# Shaping a helical minibinder against ZapA

A methionine sits on one helix of our target, its flexible, nonpolar side chain part of a site where helices meet a pair of strands. The target is the cell division protein ZapA from Secundilactobacillus.

Here is the target sequence: MDNTKKKPQPARRRFKAVIDGQSYTIVGNQTEAHMRAVTELMNQQLAQLKKLAPDMSKEEASILLAFNAISDQLEKTEAYDQLKKQDQDDEAK

And here is our starting binder, two helices in 63 residues: SYEELEAIAAGLLEAIFEVSSMIDEELAKGGPDLDRIKELLDQLWQLNVAFVIVIIMMMKENN

Modelled complex:
Amino acid sequence: MDNTKKKPQPARRRFKAVIDGQSYTIVGNQTEAHMRAVTELMNQQLAQLKKLAPDMSKEEASILLAFNAISDQLEKTEAYDQLKKQDQDDEAK
Amino acid sequence: SYEELEAIAAGLLEAIFEVSSMIDEELAKGGPDLDRIKELLDQLWQLNVAFVIVIIMMMKENN
């Protein structure tokens, strides 16, 4: 909801990422090496999907990537809840 | 256009991976900053919602 109001931190890097054969310019505050590793992981996931379903459309592949991203967020939310509960218990001591 | 939506989707996915990595880094610390993790989780959710919306728009544009 707030993505249009937040001014990005001054862009430290413009990184050219080739994803599924197409070039994109990504702006971020991570190192070039980090952004390259992320891009490679994304391309590995796309290559795996193409092996399993060679006729898969780009939209279908994107839905599966979104499913994985949401699943990942749920796992991280659980880890946060565990840390938050542990921290609350420690304060009560 | 579809090409514009595709570029937006790619950028959102890169941002999702970036924020996810930042959460992992914080979770691995001996004294993780809970407020920062919460802020990053909120950002990650907004990115996931935007990503799904753009995918739906791409599907509609392709029809």

Every structure here is modelled, and computation rather than measurement decides whether a change strengthens, weakens or maintains binding.

The binder's first helix runs past that methionine, ZapA's Met42, while its second follows the target from Glu59 to Asp87. All substitutions are in the binder. We compare each variant with the parent sequence, the best design so far, and only a superior variant replaces it.

## Glu6 to Lys and Leu41 to Val

This variant is far inferior by the score, and its placement is uncertain. In the parent sequence, Glu6 forms a salt bridge with ZapA's Lys58, and Leu41 rests against its Lys76, Thr77 and Tyr80. Charge repulsion, a shortened nonpolar side chain or both could be responsible.

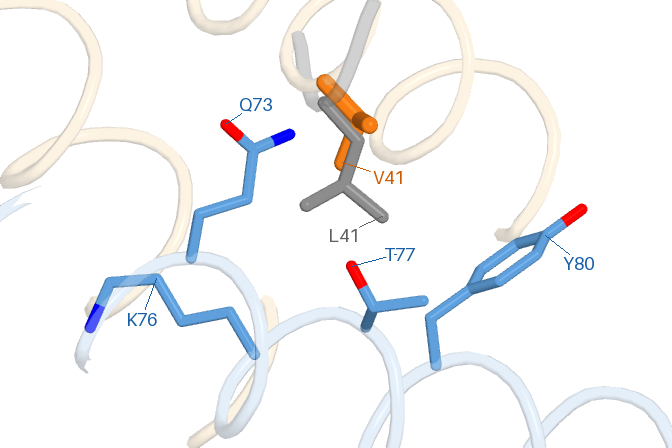
Leu41 to Val, overlaid on the earlier pose, with the old side chain gray, the new one orange, and target Gln73, Lys76, Thr77 and Tyr80 blue. Only one of the repeated predictions is pictured each time, with dashes for its possible hydrogen bonds; some don't hold up in repeat predictions, and the text doesn't count them.

## Glu14 to Phe and Glu18 to Ile

By the score, this pair is superior, so we keep both. On the first helix, Phe14 gives up glutamate's hydrogen bond to ZapA's Thr39 but adds packing against Met35 and Val38. Position 18 moves from the target's Gln30 to those same two residues. This oily patch probably prefers nonpolar partners to charges.

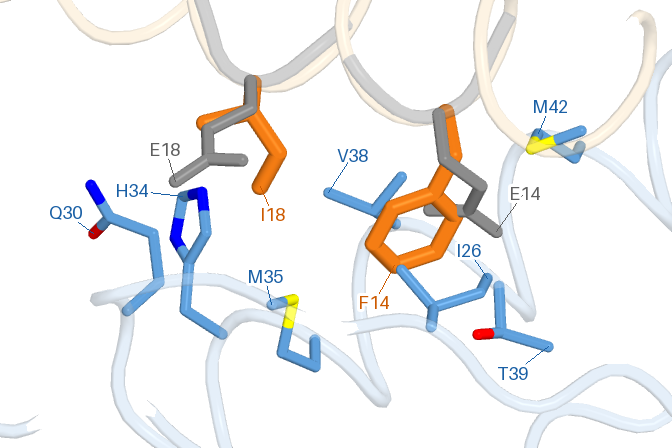
Glu14 to Phe and Glu18 to Ile, with target Met35, Val38, Thr39 and Met42.

## Ile23 to Gln and Leu27 to Trp

The result is far inferior by the score, with no reliable bound arrangement. Late in the first helix, Ile23 and Leu27 had covered ZapA's Lys76 and Ala79, respectively. Glutamine may be too polar there, or tryptophan too large.

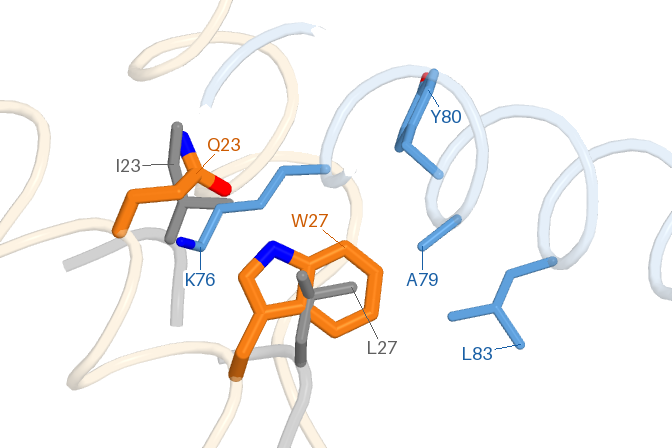
Ile23 to Gln and Leu27 to Trp, with target Lys76, Ala79, Tyr80 and Leu83.

## Ser20 to Val, Asp24 to Ser, Asp33 to Gly and Leu34 to Ser

Together these are far inferior by the score and leave the binder's position unresolved. They remove Ser20's hydrogen bond to target Asp72, Asp24's salt bridge to target Lys76, and the leucine lying against ZapA's Tyr80, Leu83 and Asp87. Loop residue Asp33 had no stable contact. We cannot single out one cause.

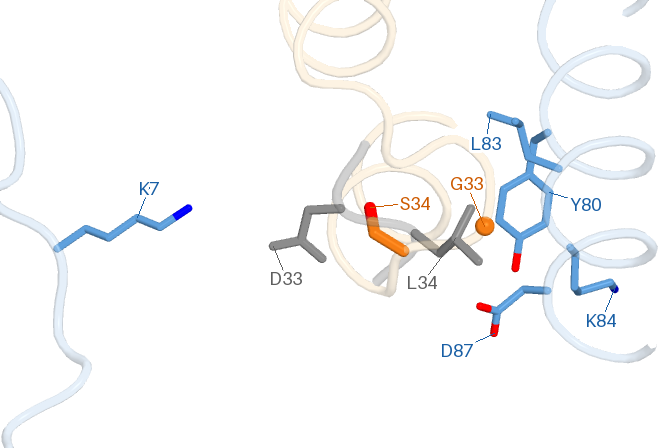
Leu34 to Ser and Asp33 to Gly, overlaid on the earlier pose, with target Tyr80, Leu83 and Asp87.

## Ala10 to Val and Trp45 to Arg

This variant is superior by the score and becomes the parent sequence. Position 10 still meets ZapA's Tyr24, and position 45 its Gln73, although backbone hydrogen bonds to that glutamine disappear. Binder Phe14 also reaches target Ala17. Valine may cover the tyrosine better, but its effect is not isolated.

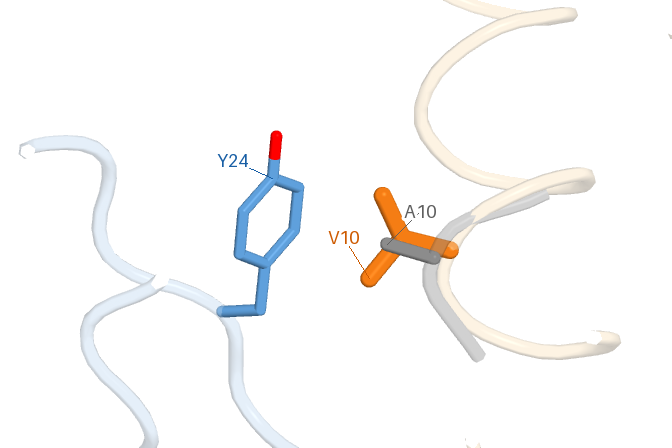
Ala10 to Val, with target Tyr24.

## Phe17 to Ile and Arg45 to Leu

The score is essentially unchanged, so the parent sequence stays. Ile17 retains ZapA's Val38 and Met42 but loses its Leu41 and Gln45, while Leu45 still meets target Gln73. An aromatic ring at position 17 seems dispensable.

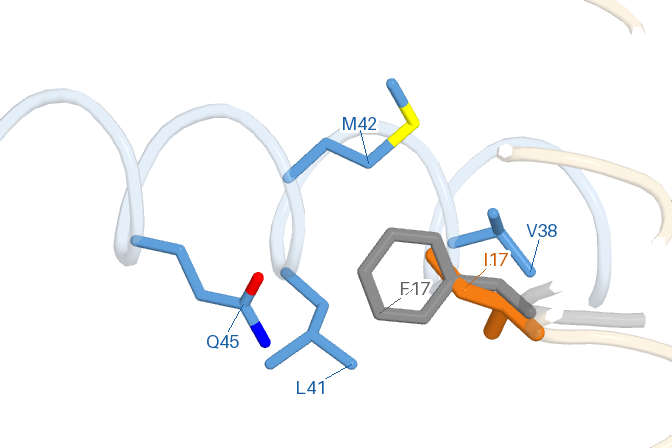
Phe17 to Ile, with target Val38, Leu41, Met42 and Gln45.

## Leu41 to Met and Val52 to Ile

These second-helix substitutions are inferior by the score. Ile52 settles against ZapA's Ile70, which valine only grazed, but Met41 loses contact with target Lys76. Leucine's branched shape may fit that spot better.

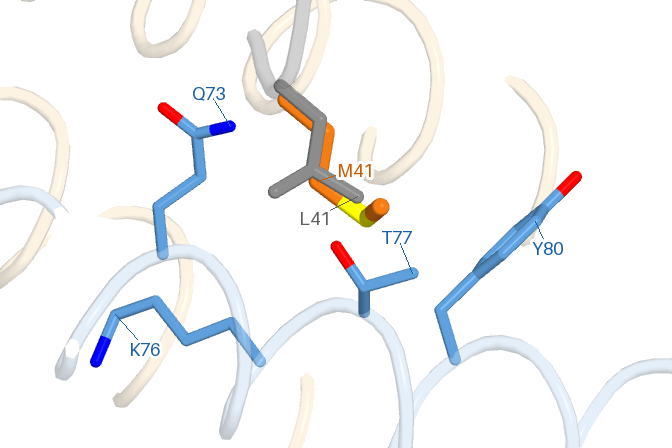
Leu41 to Met, with target Gln73, Lys76, Thr77 and Tyr80.

## Ala7 to Gln and Ser20 to Ala

Here the variant is superior by the score, and both substitutions go forward. Gln7 makes a new hydrogen bond to the backbone of ZapA's strand residue Thr25, while Ala20 surrenders bonds to target Asp72 and Lys76. The new bond, or alanine's preference for helices, may outweigh that loss.

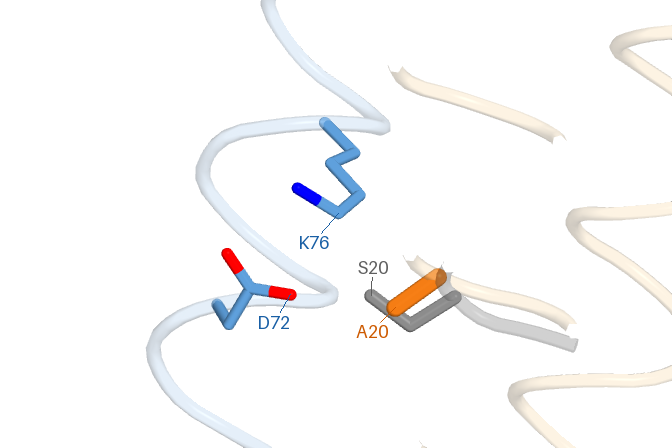
Ser20 to Ala, with target Asp72 and Lys76.

## Gln7 to Glu, Phe14 to Met, Phe17 to Met and Ala20 to Ser

This combination proves inferior by the score. Ser20 recovers its hydrogen bonds, but position 7 loses its bond to target Thr25. Both methionines cover less than the rings did, with Met14 letting go of ZapA's Ala17, Met35, Val38 and Thr39. New contacts elsewhere apparently cannot compensate.

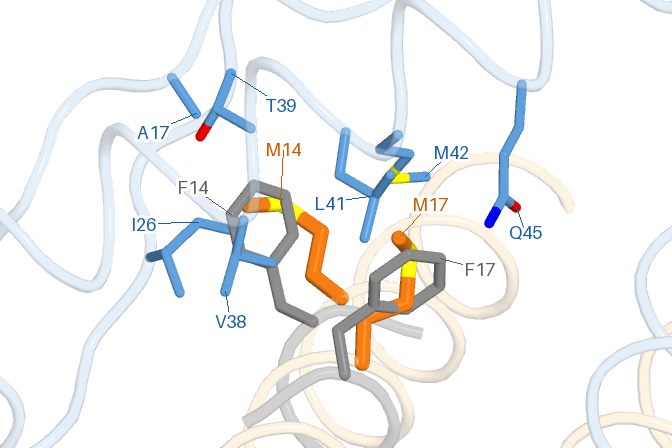
Phe14 to Met and Phe17 to Met, with target Ala17, Val38, Thr39 and Met42.

## Glu6 to Asp and Gly11 to Ser

The pair is superior by the score, and we adopt it. Asp6 preserves the salt bridge to ZapA's Lys58 and a hydrogen bond to its Tyr24, while Ser11 only brushes the target's strand. The contacts offer little explanation, though replacing flexible glycine may steady the helix.

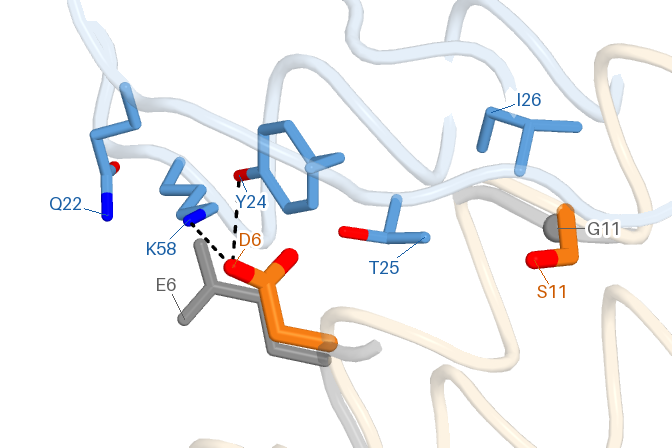
Glu6 to Asp and Gly11 to Ser, with target Tyr24, Thr25, Ile26 and Lys58.

## Glu4 to Asp, Leu13 to Tyr, Phe17 to Leu and Asn62 to Ala

Superior by the score, this variant becomes the parent sequence. Where Leu13 met ZapA's Met42, tyrosine also reaches its Leu65 and hydrogen-bonds to its Gln45. The smaller Leu17 withdraws from target Met42 and Gln45, so tyrosine may be taking over that surface. Positions 4 and 62 make little or no contact, but the four share the credit.

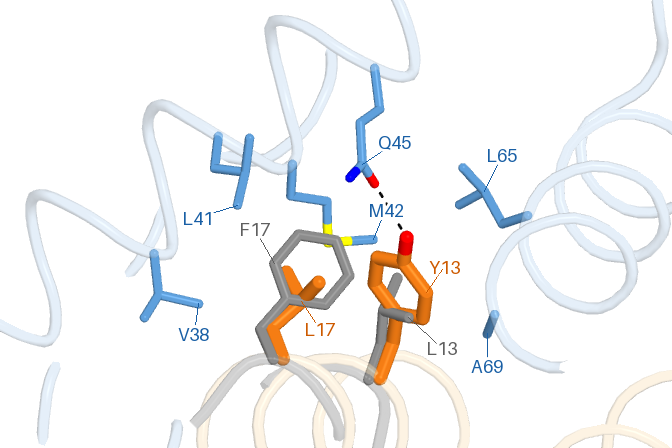
Leu13 to Tyr and Phe17 to Leu, with target Val38, Leu41, Met42, Gln45 and Leu65.

## Val10 to Ile and Phe51 to Leu

By the score, this one is inferior. Ile10 adds contact with ZapA's Ile19, but on the second helix Leu51 keeps only target Ala66 and loses Leu65. Removing the ring may cost more than isoleucine supplies.

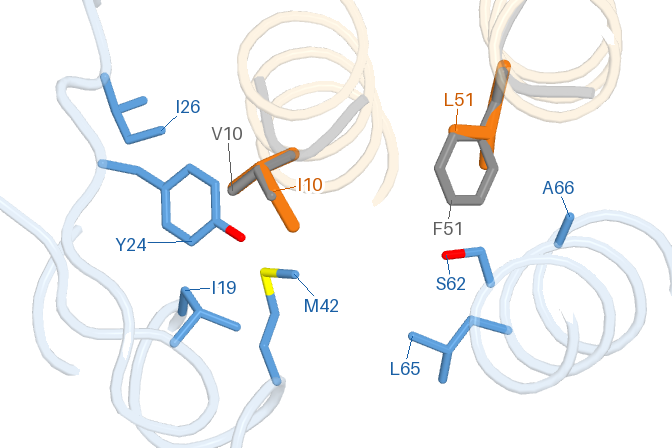
Val10 to Ile and Phe51 to Leu, with target Ile19, Tyr24, Leu65 and Ala66.

## Ile18 to Leu and Met58 to Asp

These two come out inferior by the score. Leu18 adds ZapA's His34 and Val38, yet Asp58 loses methionine's faint contacts, and binder Tyr2 separates from target Glu59. Binder Asp6 also loses its hydrogen bond to target Tyr24. Perhaps a new negative charge near Glu59 disturbs this end of the interface.

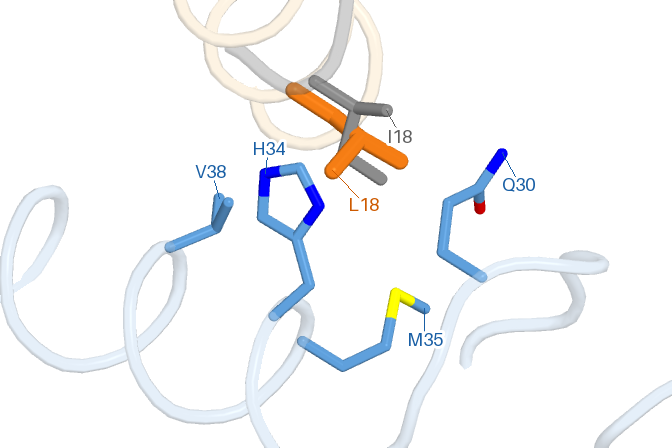
Ile18 to Leu, with target Gln30, His34, Met35 and Val38.

## Pro32 to Ala and Lys38 to Glu

The variant is about level by the score and is set aside. In the loop, Ala32 has less contact with ZapA's Leu83 than proline had. Position 38 leans on target Tyr80 with either charge, suggesting that its carbon chain makes the contact.

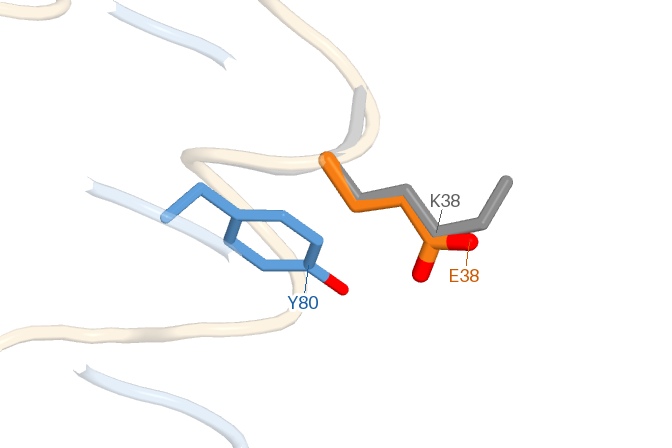
Lys38 to Glu, with target Tyr80.

## Ser11 to Tyr, Ala20 to Glu, Leu34 to Trp and Phe51 to Ser

This set is far inferior by the score and yields no trustworthy complex. Serine removes the ring that covered ZapA's Leu65 and Ala66. Glu20 might repel target Asp72, and bulky residues at binder positions 11 and 34 might crowd the interface.

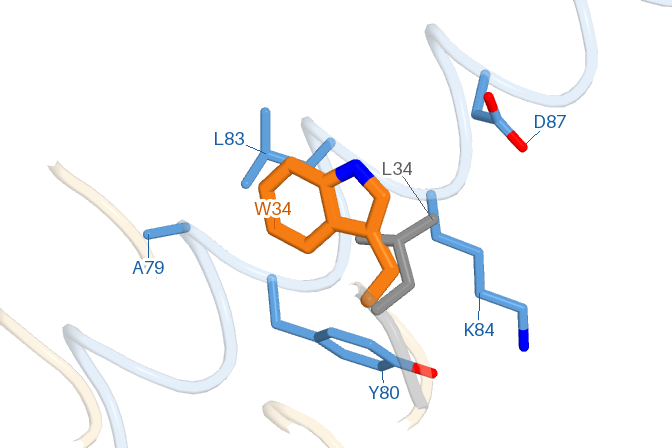
Leu34 to Trp, overlaid on the earlier pose, with target Tyr80, Leu83 and Asp87.

## Ala20 to Met, Ile37 to Val, Leu41 to Glu and Ala62 to Thr

The outcome is far inferior by the score, and the binder cannot be placed reliably. Ile37 and Leu41 both lay against ZapA's Tyr80. Burying a charge at position 41 is a plausible cause, though the other substitutions may contribute.

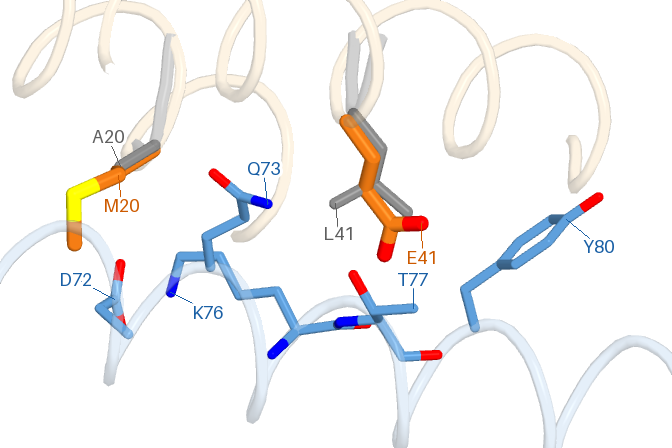
Leu41 to Glu and Ala20 to Met, overlaid on the earlier pose, with target Asp72, Lys76 and Tyr80.

## Ile23 to Thr and Met59 to Ile

The score hardly moves, and we keep the parent sequence. Thr23 still meets ZapA's Lys76, so some polarity seems acceptable there. Ile59 holds target Glu59 and adds Ile63 without evident benefit.

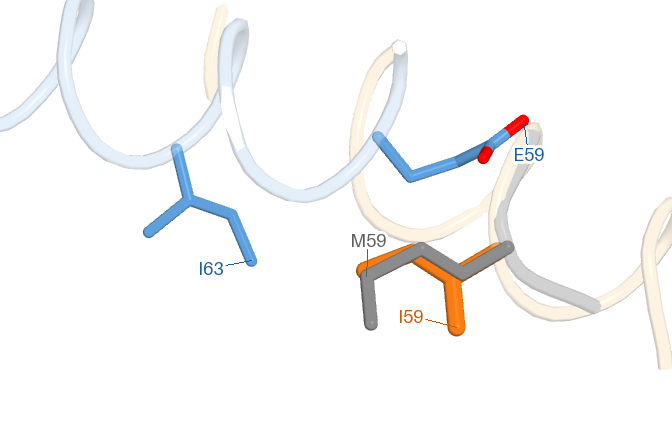
Met59 to Ile, with target Glu59 and Ile63.

## Met22 to Glu and Met59 to Ile

This pair is comparable by the score and is not adopted. Position 22 only skims ZapA's Gln30 either way, and Ile59 meets target Glu59 as methionine did.

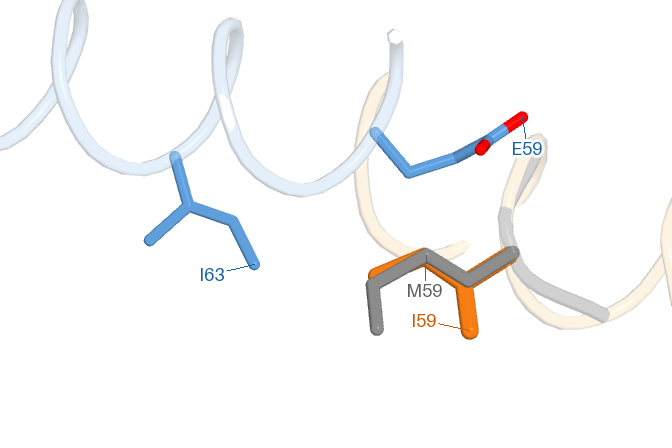
Met59 to Ile, shown beside target Glu59 and Ile63.

## What ZapA wants from a binder

The best design is the variant that introduced Tyr13, far superior to the start by the score and with a confidently predicted interface.

Its sequence is: SYEDLDQIAVSLYFAILIVASMIDEELAKGGPDLDRIKELLDQLRQLNVAFVIVIIMMMKEAN

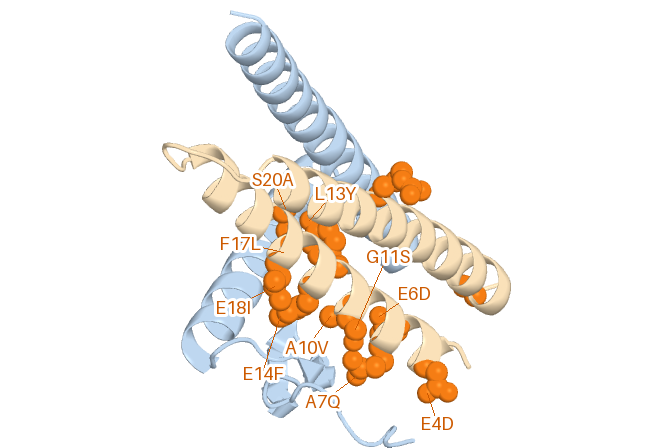
The final complex, with ZapA pale blue, the binder pale orange, and side chains that differ from the start as orange spheres.

The predictions favor nonpolar cover around ZapA's Met42 and the neighboring strands, supplied by binder Val10, Phe14, Leu17 and Ile18, with Tyr13 adding a hydrogen bond. At the edges, they favor an acid at position 6 for target Lys58 and glutamine at 7 for the strand backbone, while Asp24 keeps its salt bridge to target Lys76. Along the second helix, they favor leucines at 34 and 41 against ZapA's Tyr80, and phenylalanine at 51 over its Leu65 and Ala66.

Binder positions 22, 38, 45 and 59 appear more tolerant. Because substitutions came in groups, each preference is an inference. With that caution, the predictions argue against reversing the charge at 6, removing the rings at 14 or 51, placing tryptophan at 27 or 34, and replacing Leu41.